The target here is ribonuclease VapC from Halobacteria, though the sequence shown may be only one domain of it. VapC proteins are best known as the toxin half of toxin-antitoxin pairs.

Target sequence: MRVFLDTNVFVAAVTSEAEHGPVAVELLDEDHEFVTSLLNLMEMRTVLTKKRRLETERADGIEDEVRSGVEVVVPDASDLRDANALQRETYLYPMGCVILACADGCDATLASFDAELVENGAVTPQSVVED

The binder is a minibinder of 82 residues.

Starting binder sequence: SSEERREELLATATRLIEELVKENDVDPDFVEIVAHLMAIADEIPEEVALDFLEEVLEDNDVSPEVTEAIRSVVRDFFEEVQ

This is the structural model for those sequences.
């Protein structure tokens, strides 16, 4: 299937998070068409270097690995219009609306550990690996 | 032509964004994001573009001063091309 990866999937896998790390690694090892947005990569870079304190060279290597296996997109005009509509219709935070709209715009299922995204149309990584 | 004028305005605005990003140690990928927004200016309302820009800059811990400077360049571009 086409699976759009939220930032928290990459971070869980790379930092070996106790709860989410194993399922994130399992999802990434499955044979899917993986997609993410440039916004997600920018957030990953920030999380890895600023919050998880990885050295810049290691974070760069991780990003290179992601880019080699994951298609990277930028939200187009229709995605931004749809995100704005979602923001008016739901209580979902603005960047969540953008990510959901972007995933829908490239015909991908958004996989995320974020409960608010799952409540608004994303699926958990666990639900993807159990299929 | 109006296409040539639009391309010249886009190039000029993009160089201003490059300078702001470099001078303020903002993630250089913001140049691509902002240039993309300006390139699709005839496809989205100005308000939608500016709201998106503010949210993405805030999510990446860009200061309010730098955010307003970047937003001002984008706003001026939208108003020049419409």
């Amino acid at each position: 299937m086409r699976v759009f990866l939220d930032t928290n999937v990459f971070v869980a896998a790379v930092t070996s998070e106790a709860e989410h790390g194993p399922v994130a690694v399992e999802l990434l090892d499955e044979d899917h068409e993986f997609v993410t947005s440039l916004l997600n990569l920018m957030e990953m870079r920030t999380v890895l270097t600023k919050k998880r304190r990885l050295e810049t060279e290691r974070a760069d290597g991780i990003e290179d690995e992601v880019r080699s296996g994951v298609e990277v997109v930028v939200p187009d005009a229709s995605d931004l219009r749809d995100a704005n509509a979602l923001q008016r219709e739901t209580y979902l935070y603005p960047m969540g609306c953008v990510i959901l709209a972007c995933a829908d715009g490239c015909d991908a299922t958004l996989a995320s550990f974020d409960a608010e995204l799952v409540e608004n149309g994303a699926v958990t990584p666990q639900s993807v690996v159990e299929d | 032509s109006s296409e040539e004028r639009r391309e010249e305005l886009l190039a000029t605005a993009t160089r201003l964004i490059e300078e702001l990003v470099k001078e303020n140690d903002v993630d250089p990928d913001f140049v691509e994001i902002v240039a993309h927004l300006m390139a699709i200016a005839d496809e989205i309302p100005e308000e939608v573009a500016l709201d998106f820009l503010e949210e993405v800059l805030e999510d990446n811990d860009v200061s309010p001063e730098v955010t307003e400077a970047i937003r001002s360049v984008v706003r001026d571009f939208f108003e020049e091309v419409q």

Everything below, shapes and binding effects alike, is computed from modelled structures, and no experiment has tested it.

The starting design lays its second and third helices against the target. On helix 2, the binder's D29, F30, E32 and I33 cover an oily patch made by the target's L38, L39 and M42, while H36 meets V74 and P75, and I40 and E43 meet A77. On helix 3, the binder's V48 and F52 reach the target's L80, with F52 also touching L39 and V98, and E55, V56 and D59 sit near P94 and M95. At one edge, the binder's D27 and D29 form salt bridges with the target's R45, though D29 also lies close to E63, which carries the same charge. This design is the first "current lead". Each edit is made on the current lead, which changes only when an edit improves on it.

What's the verdict on E32->D/I40->P/F52->M?

Unfavourable, with much weaker binding predicted. In the current lead, the binder's E32 touches the target's L38, I40 touches A77, and F52 fills the space between L39, L80 and V98. The edited binder has no dependable modelled position, so its new contacts can't be read. Proline is a likely culprit, since it tends to break a helix and position 40 is in helix 2, but the three edits are never separated.

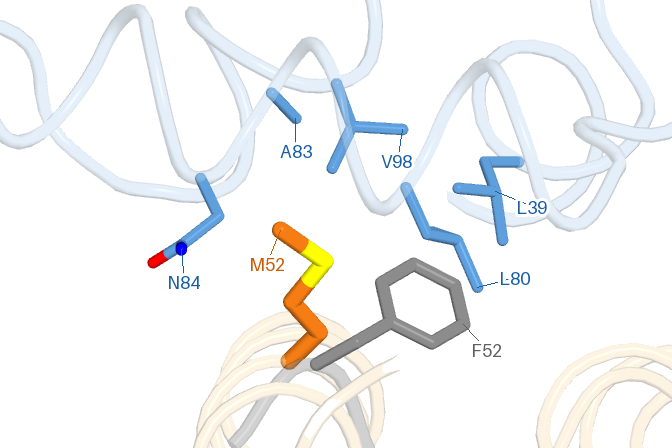
Close-up of F52->M near the target's L39, L80, A83, N84 and V98, with the old side chain in gray, the new one in orange and the target's residues in blue. Each close-up shows one of several predicted models, with close polar atoms joined by dashes; the description keeps to bonds found in a majority of the models.

Characterise the effect of E32->K/F52->S/E55->V on binding to the target.

Unfavourable: predicted binding suffers badly. The lead's F52, on helix 3, rests on the target's L39, L80 and V98, while E32 meets L38 and E55 meets P94. Again the model finds no trustworthy placement. Serine is small and polar, so it probably fills that oily site poorly, though the other two edits may share the blame.

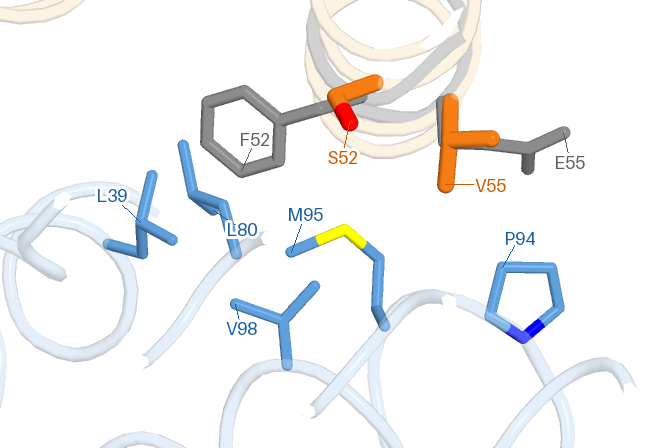
Close-up of F52->S and E55->V, with the variant laid onto the earlier design's pose, near the target's L39, L80, P94, M95 and V98.

Would D27->E/L37->F/F52->I hurt how this binder sticks to the target?

Yes, it's predicted to hurt, and by a lot. This time the contacts are readable. In the loop before helix 2, E27 keeps D27's salt bridge with the target's R45 and adds contact with M42. On helix 2, F37 presses on L80, which L37 only grazes. On helix 3, I52 keeps L39 and V98 but loses L80, while the binder's V56 and D59 both lose M95. Isoleucine is smaller than phenylalanine, which may explain part of the loss, but the edits come as a group.

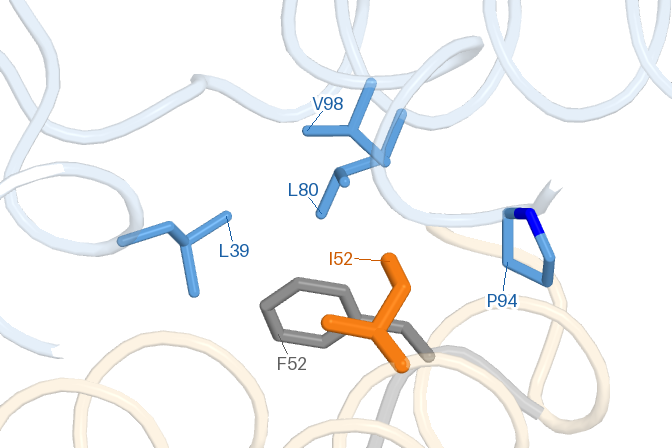
Close-up of F52->I, with the old binder laid onto the new pose, near the target's L39, L80, P94 and V98.

Say we engineered D27->W into the binder. Gain, loss, or no real change in binding?

Loss, and a large one by prediction. The binder's D27 holds a salt bridge with the target's R45. W27 gives that up and lies against L41, M42 and R45 instead, while the binder's I33 loses its contact with M42. More contact at this loop position doesn't mean a better fit: tryptophan's bulk may crowd its surroundings. As a lone edit, it carries the whole effect.

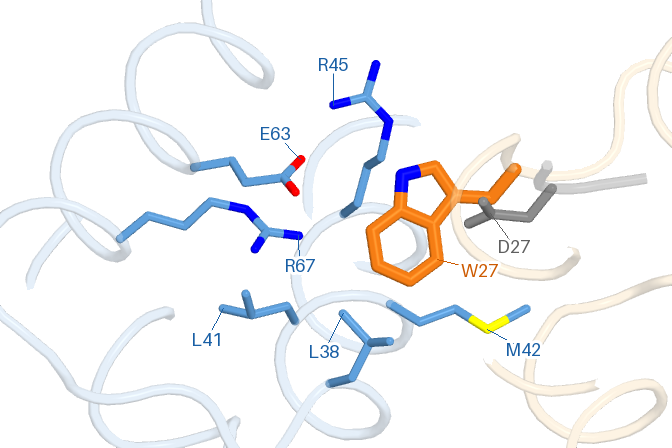
Close-up of D27->W near the target's L38, L41, M42, R45, E63 and R67.

Is F30->Y/F52->A/N60->Y an upgrade?

No, a marked downgrade in the predictions. The lead's F30, on helix 2, covers the target's M42, F52 covers L39, L80 and V98, and N60, near the end of helix 3, only brushes M42, E43 and T46. The edited complex can't be placed reliably. Alanine is far smaller than the phenylalanine at 52, a plausible source of trouble, but the group doesn't show how much each edit matters.

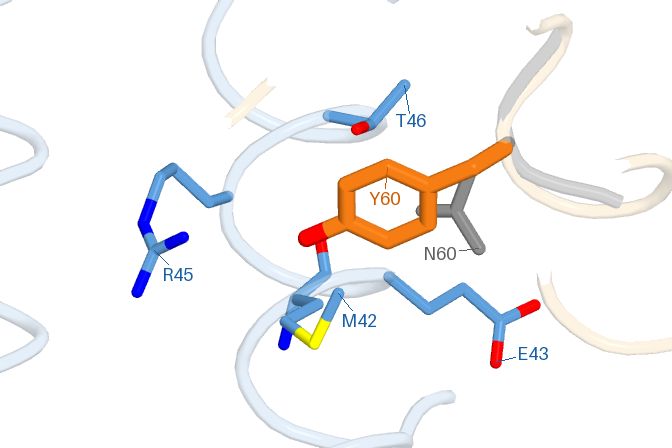
Close-up of N60->Y, with the variant laid onto the earlier design's pose, near the target's M42, E43, R45 and T46.

Is it true that E32->K/E43->Y/E55->D would leave binding to the target unaffected?

No, predicted binding would drop sharply. The lead's E43, at the end of helix 2, touches the target's A77, and its backbone hydrogen-bonds to R81. E32 meets L38 and E55 meets P94. No clear replacement contacts emerge from the model. Tyrosine's bulk at 43 may be hard to fit, but the edits at 32 and 55 could matter just as much.

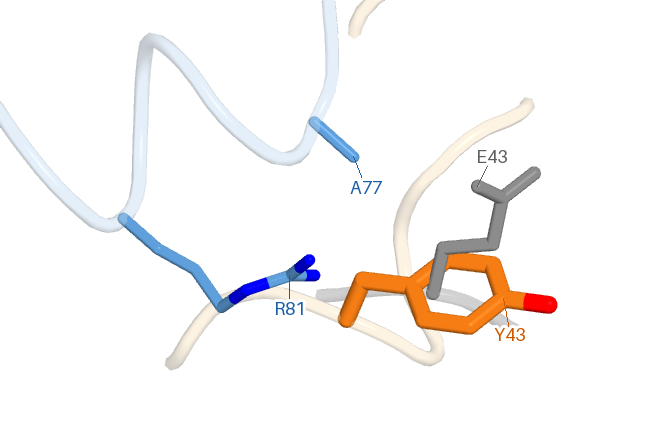
Close-up of E43->Y near the target's A77 and R81.

What's the verdict on I33->V/E55->N/D61->E?

Favourable: binding is predicted to improve, so all three edits pass into the current lead. On helix 2, V33 keeps I33's contacts with the target's L38, L39 and M42. On helix 3, N55 still meets P94, now without a charge. In the loop after it, E61 comes within light reach of T46, K50 and K51, where D61 has no lasting contact. A negative charge near two lysines is a reasonable fit, but such small changes don't fully explain the gain.

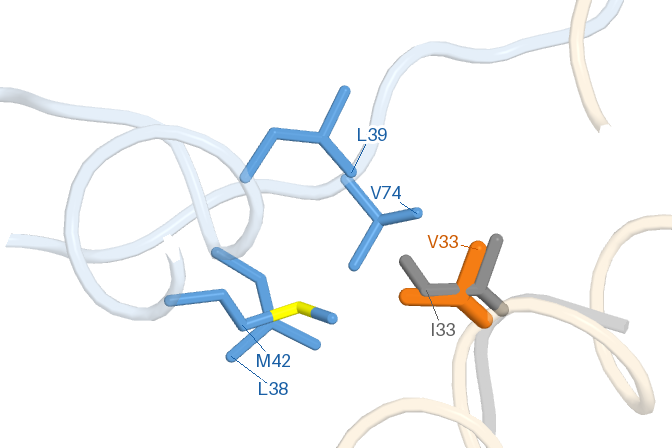
Close-up of I33->V near the target's L38, L39, M42 and V74.

Characterise the effect of D29->E/V33->I/E43->D on binding to the target.

Unfavourable: predicted binding suffers heavily. The lead's D29 touches the target's L38 and M42 and pairs with R45, with E63 uncomfortably near. V33 meets L38, L39 and M42, and E43 meets A77 and R81. Each swap keeps the general character of its side chain, and V33->I merely restores the starting residue. With no reliable pose to compare, the contacts don't explain the result.

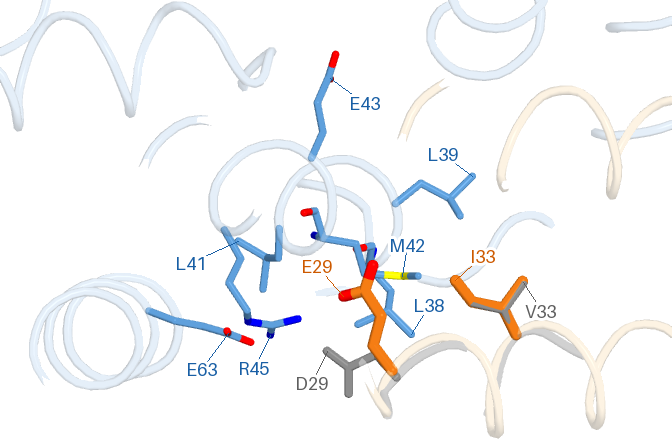
Close-up of D29->E and V33->I, with the variant laid onto the earlier design's pose, near the target's L38, L39, L41, M42, E43, R45 and E63.

Would E43->F hurt how this binder sticks to the target?

Yes, it's predicted to hurt severely. The binder's E43 sits at the end of helix 2, touching the target's A77 while its backbone bonds to R81. With F43, the modelled complex is too uncertain to interpret. A large aromatic ring is probably a poor fit here, and since this edit stands alone, the loss belongs to it.

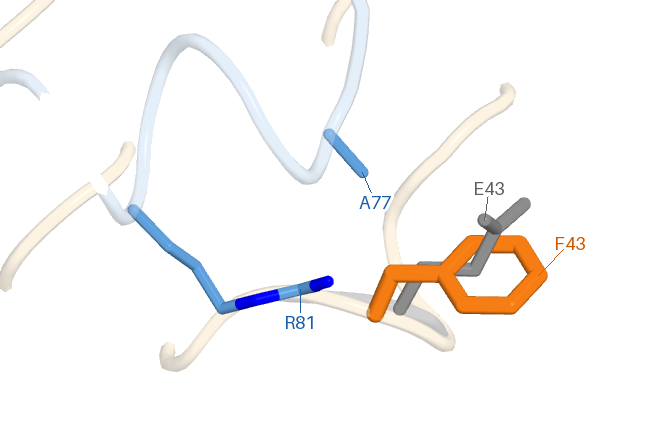
Close-up of E43->F, with the variant laid onto the earlier design's pose, near the target's A77 and R81.

Say we engineered N60->R into the binder. Gain, loss, or no real change in binding?

Loss, and a steep one by prediction. In the current lead, the binder's N60 hydrogen-bonds to the target's T46. R60 leaves no pose firm enough to show what replaces that bond. Arginine is bigger and positively charged, and the target already has R45, K50 and K51 in this stretch, so repulsion is a sensible guess. No other edit is involved.

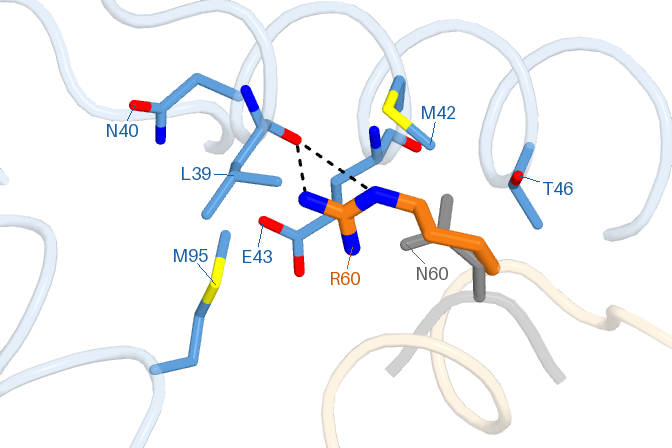
Close-up of N60->R near the target's L39, N40, M42, E43, T46 and M95.

Is D27->N an upgrade?

Yes, a predicted upgrade, and N27 joins the current lead. In the loop before helix 2, D27 has a salt bridge with the target's R45, whereas N27 only skims M42 and R45. Elsewhere, the binder's D51 picks up a hydrogen bond to Q87. Losing a salt bridge would usually look like a cost, so the contacts don't clearly explain the gain. Still, it comes from this single edit.

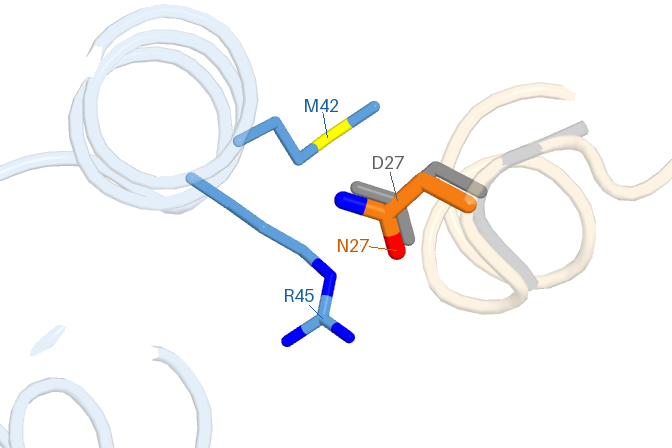
Close-up of D27->N near the target's M42 and R45.

Is it true that E32->Y/F52->Y/V56->G would leave binding to the target unaffected?

No, binding would drop a long way, according to the model. The lead's V56, on helix 3, touches the target's L39 and M95, F52 covers L39, L80 and V98, and E32 meets L38. The edited binder never settles convincingly. Glycine has no side chain to replace valine's contacts, which may contribute, but nothing here isolates it from the two tyrosines.

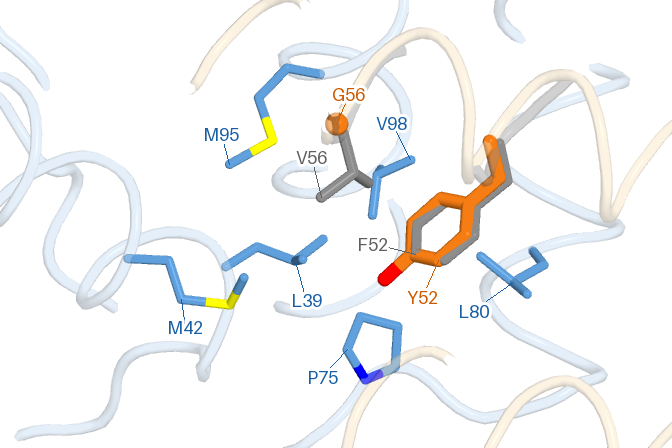
Close-up of F52->Y and V56->G near the target's L39, M42, P75, L80, M95 and V98.

What's the verdict on E43->D/N60->F/E61->K?

Neutral. Predicted binding is about unchanged, and the current lead stays as it is. D43 loses contact with the target's A77 but keeps the backbone bond to R81. F60 gives up N60's hydrogen bond to T46, keeps M42 and adds E43. K61 loses E61's salt bridge with K51 and its contacts with T46 and K50, as expected when a positive charge faces lysines. Gains and losses may cancel within the group.

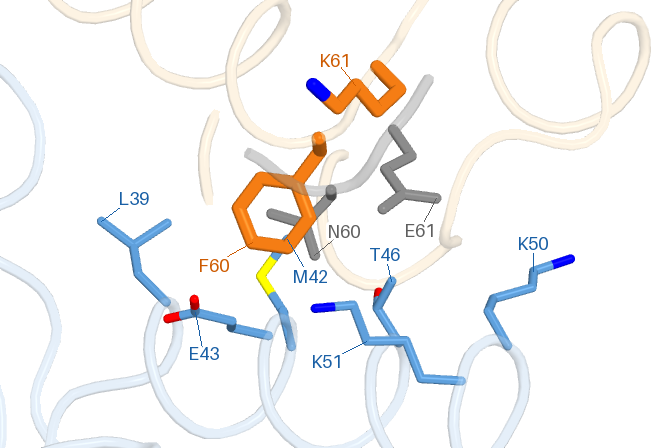
Close-up of N60->F and E61->K near the target's L39, M42, E43, T46, K50 and K51.

Characterise the effect of F30->L/F52->Y/D59->M on binding to the target.

Favourable: binding is predicted to improve, and all three edits enter the current lead. L30 still covers the target's M42, and Y52 keeps all of F52's contacts with L39, L80 and V98. On helix 3, D59 sits beside the target's E43, like charge against like. M59 removes that clash, keeps E43 and M95, and adds L39. That relief is a plausible reason for the gain, though the edits aren't tested apart.

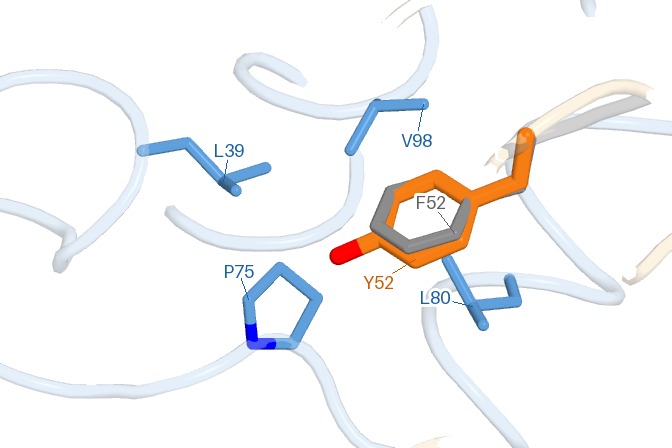
Close-up of F52->Y near the target's L39, P75, L80 and V98.

Would E43->S/N55->S/M59->L hurt how this binder sticks to the target?

No, likely no real effect, so the current lead stands. S43 drops the target's A77 but keeps the backbone bond to R81. S55 touches P94 and M95 only lightly, where N55 rests firmly on M95. L59 trades L39 for M42 and keeps E43 and M95. Leucine and methionine are both oily and similar in size, which may help explain the small change.

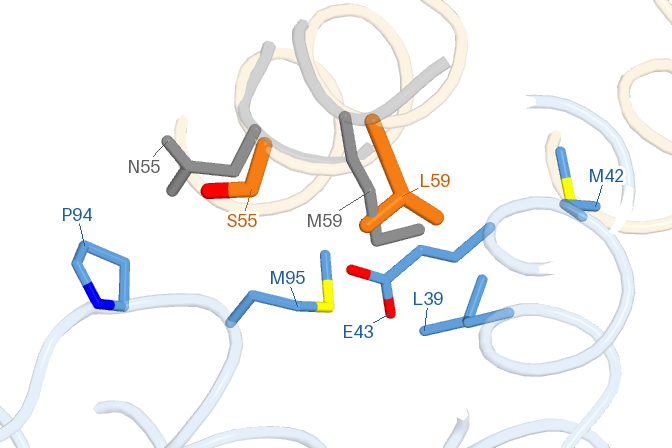
Close-up of M59->L and N55->S near the target's L39, M42, E43, P94 and M95.

Say we engineered H36->K into the binder. Gain, loss, or no real change in binding?

No real change is predicted, and H36 stays in the current lead. On helix 2, the binder's H36 touches the target's V74 and D76, while K36 keeps only V74. As a lone edit, this suggests that the D76 contact adds little.

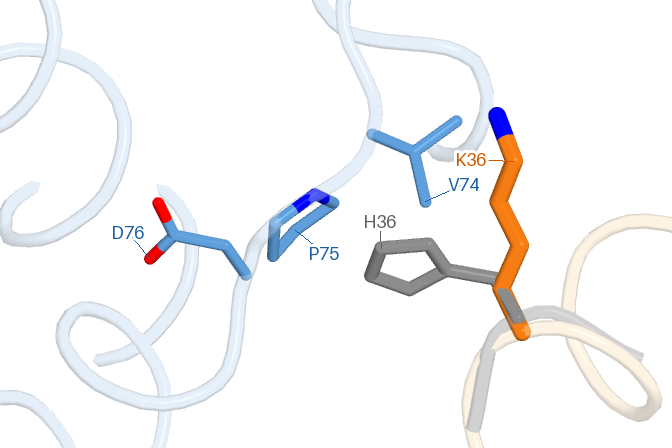
Close-up of H36->K near the target's V74, P75 and D76.

Is V33->Q/V48->A/D51->N an upgrade?

No, a severe downgrade by prediction. The lead's V33 lies on the target's L38 and L39, V48 on N84, and D51 just reaches Q87. The model can't place the edited binder with confidence. Glutamine is polar, so it probably suits the two leucines less well than valine does, but the edits on helix 3 may also contribute.

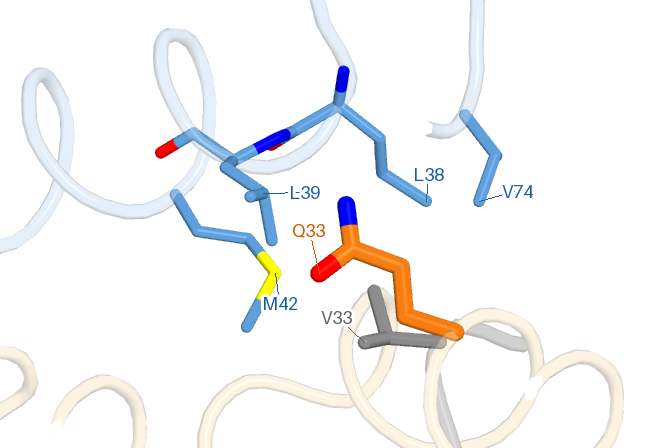
Close-up of V33->Q, with the variant laid onto the earlier design's pose, near the target's L38, L39, M42 and V74.

Is it true that L30->E would leave binding to the target unaffected?

No, binding would drop dramatically in the predictions. The binder's L30 covers the target's M42, while E30 has no lasting contact and the whole pose shifts. The binder's D29 loses L38 and its salt bridge with R67, and V33 loses L38. A charged side chain is a poor match for an oily methionine, and this edit acts alone.

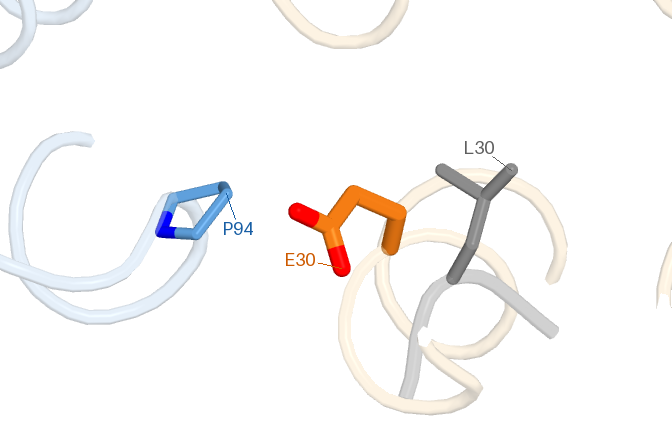
Close-up of L30->E, with the old binder laid onto the new pose, near the target's P94.

The overall best is therefore the current lead carrying I33->V, E55->N, D61->E, D27->N, F30->L, F52->Y and D59->M. It is predicted to bind far better than the starting design.

Final binder sequence: SSEERREELLATATRLIEELVKENDVNPDLVEVVAHLMAIADEIPEEVALDYLENVLEMNEVSPEVTEAIRSVVRDFFEEVQ

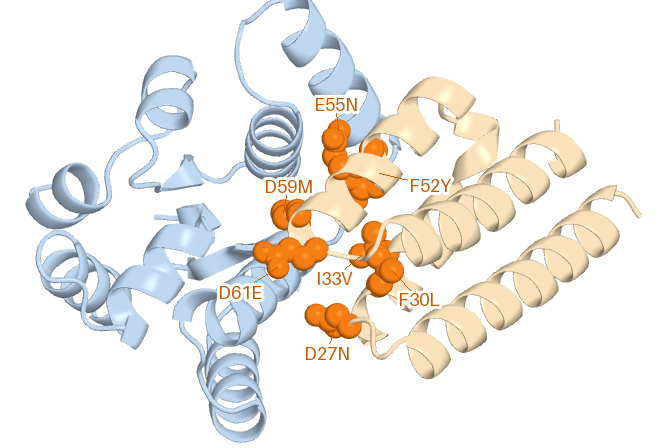
The whole final complex, with the target in pale blue, the binder in pale orange and the side chains that differ from the start as orange spheres.

What does this target want from a binder? The predictions favor an oily core. Binder positions 30 and 33 face the target's L38, L39 and M42 and appear to suit uncharged, oily side chains; a charge at 30 is clearly bad. Position 52, against L39, L80 and V98, seems to want a large aromatic: tyrosine appears in the best design, while methionine, serine, isoleucine and alanine appear only in losing groups. Position 59 favors methionine or leucine over aspartate, given the target's nearby E43.

Around that core, the predictions favor restraint. Position 27 does better with asparagine than with aspartate, and tryptophan is far too much. Position 43 should avoid phenylalanine, and probably tyrosine, while small polar residues pass in neutral groups. Position 60 should avoid arginine. Position 36 accepts histidine or lysine. Glutamate at 61 suits the target's lysines, though its salt bridge seems dispensable. Keeping E32, I40, V48 and V56 is the cautious choice, since every edit there belongs to a losing group, but none is tested alone.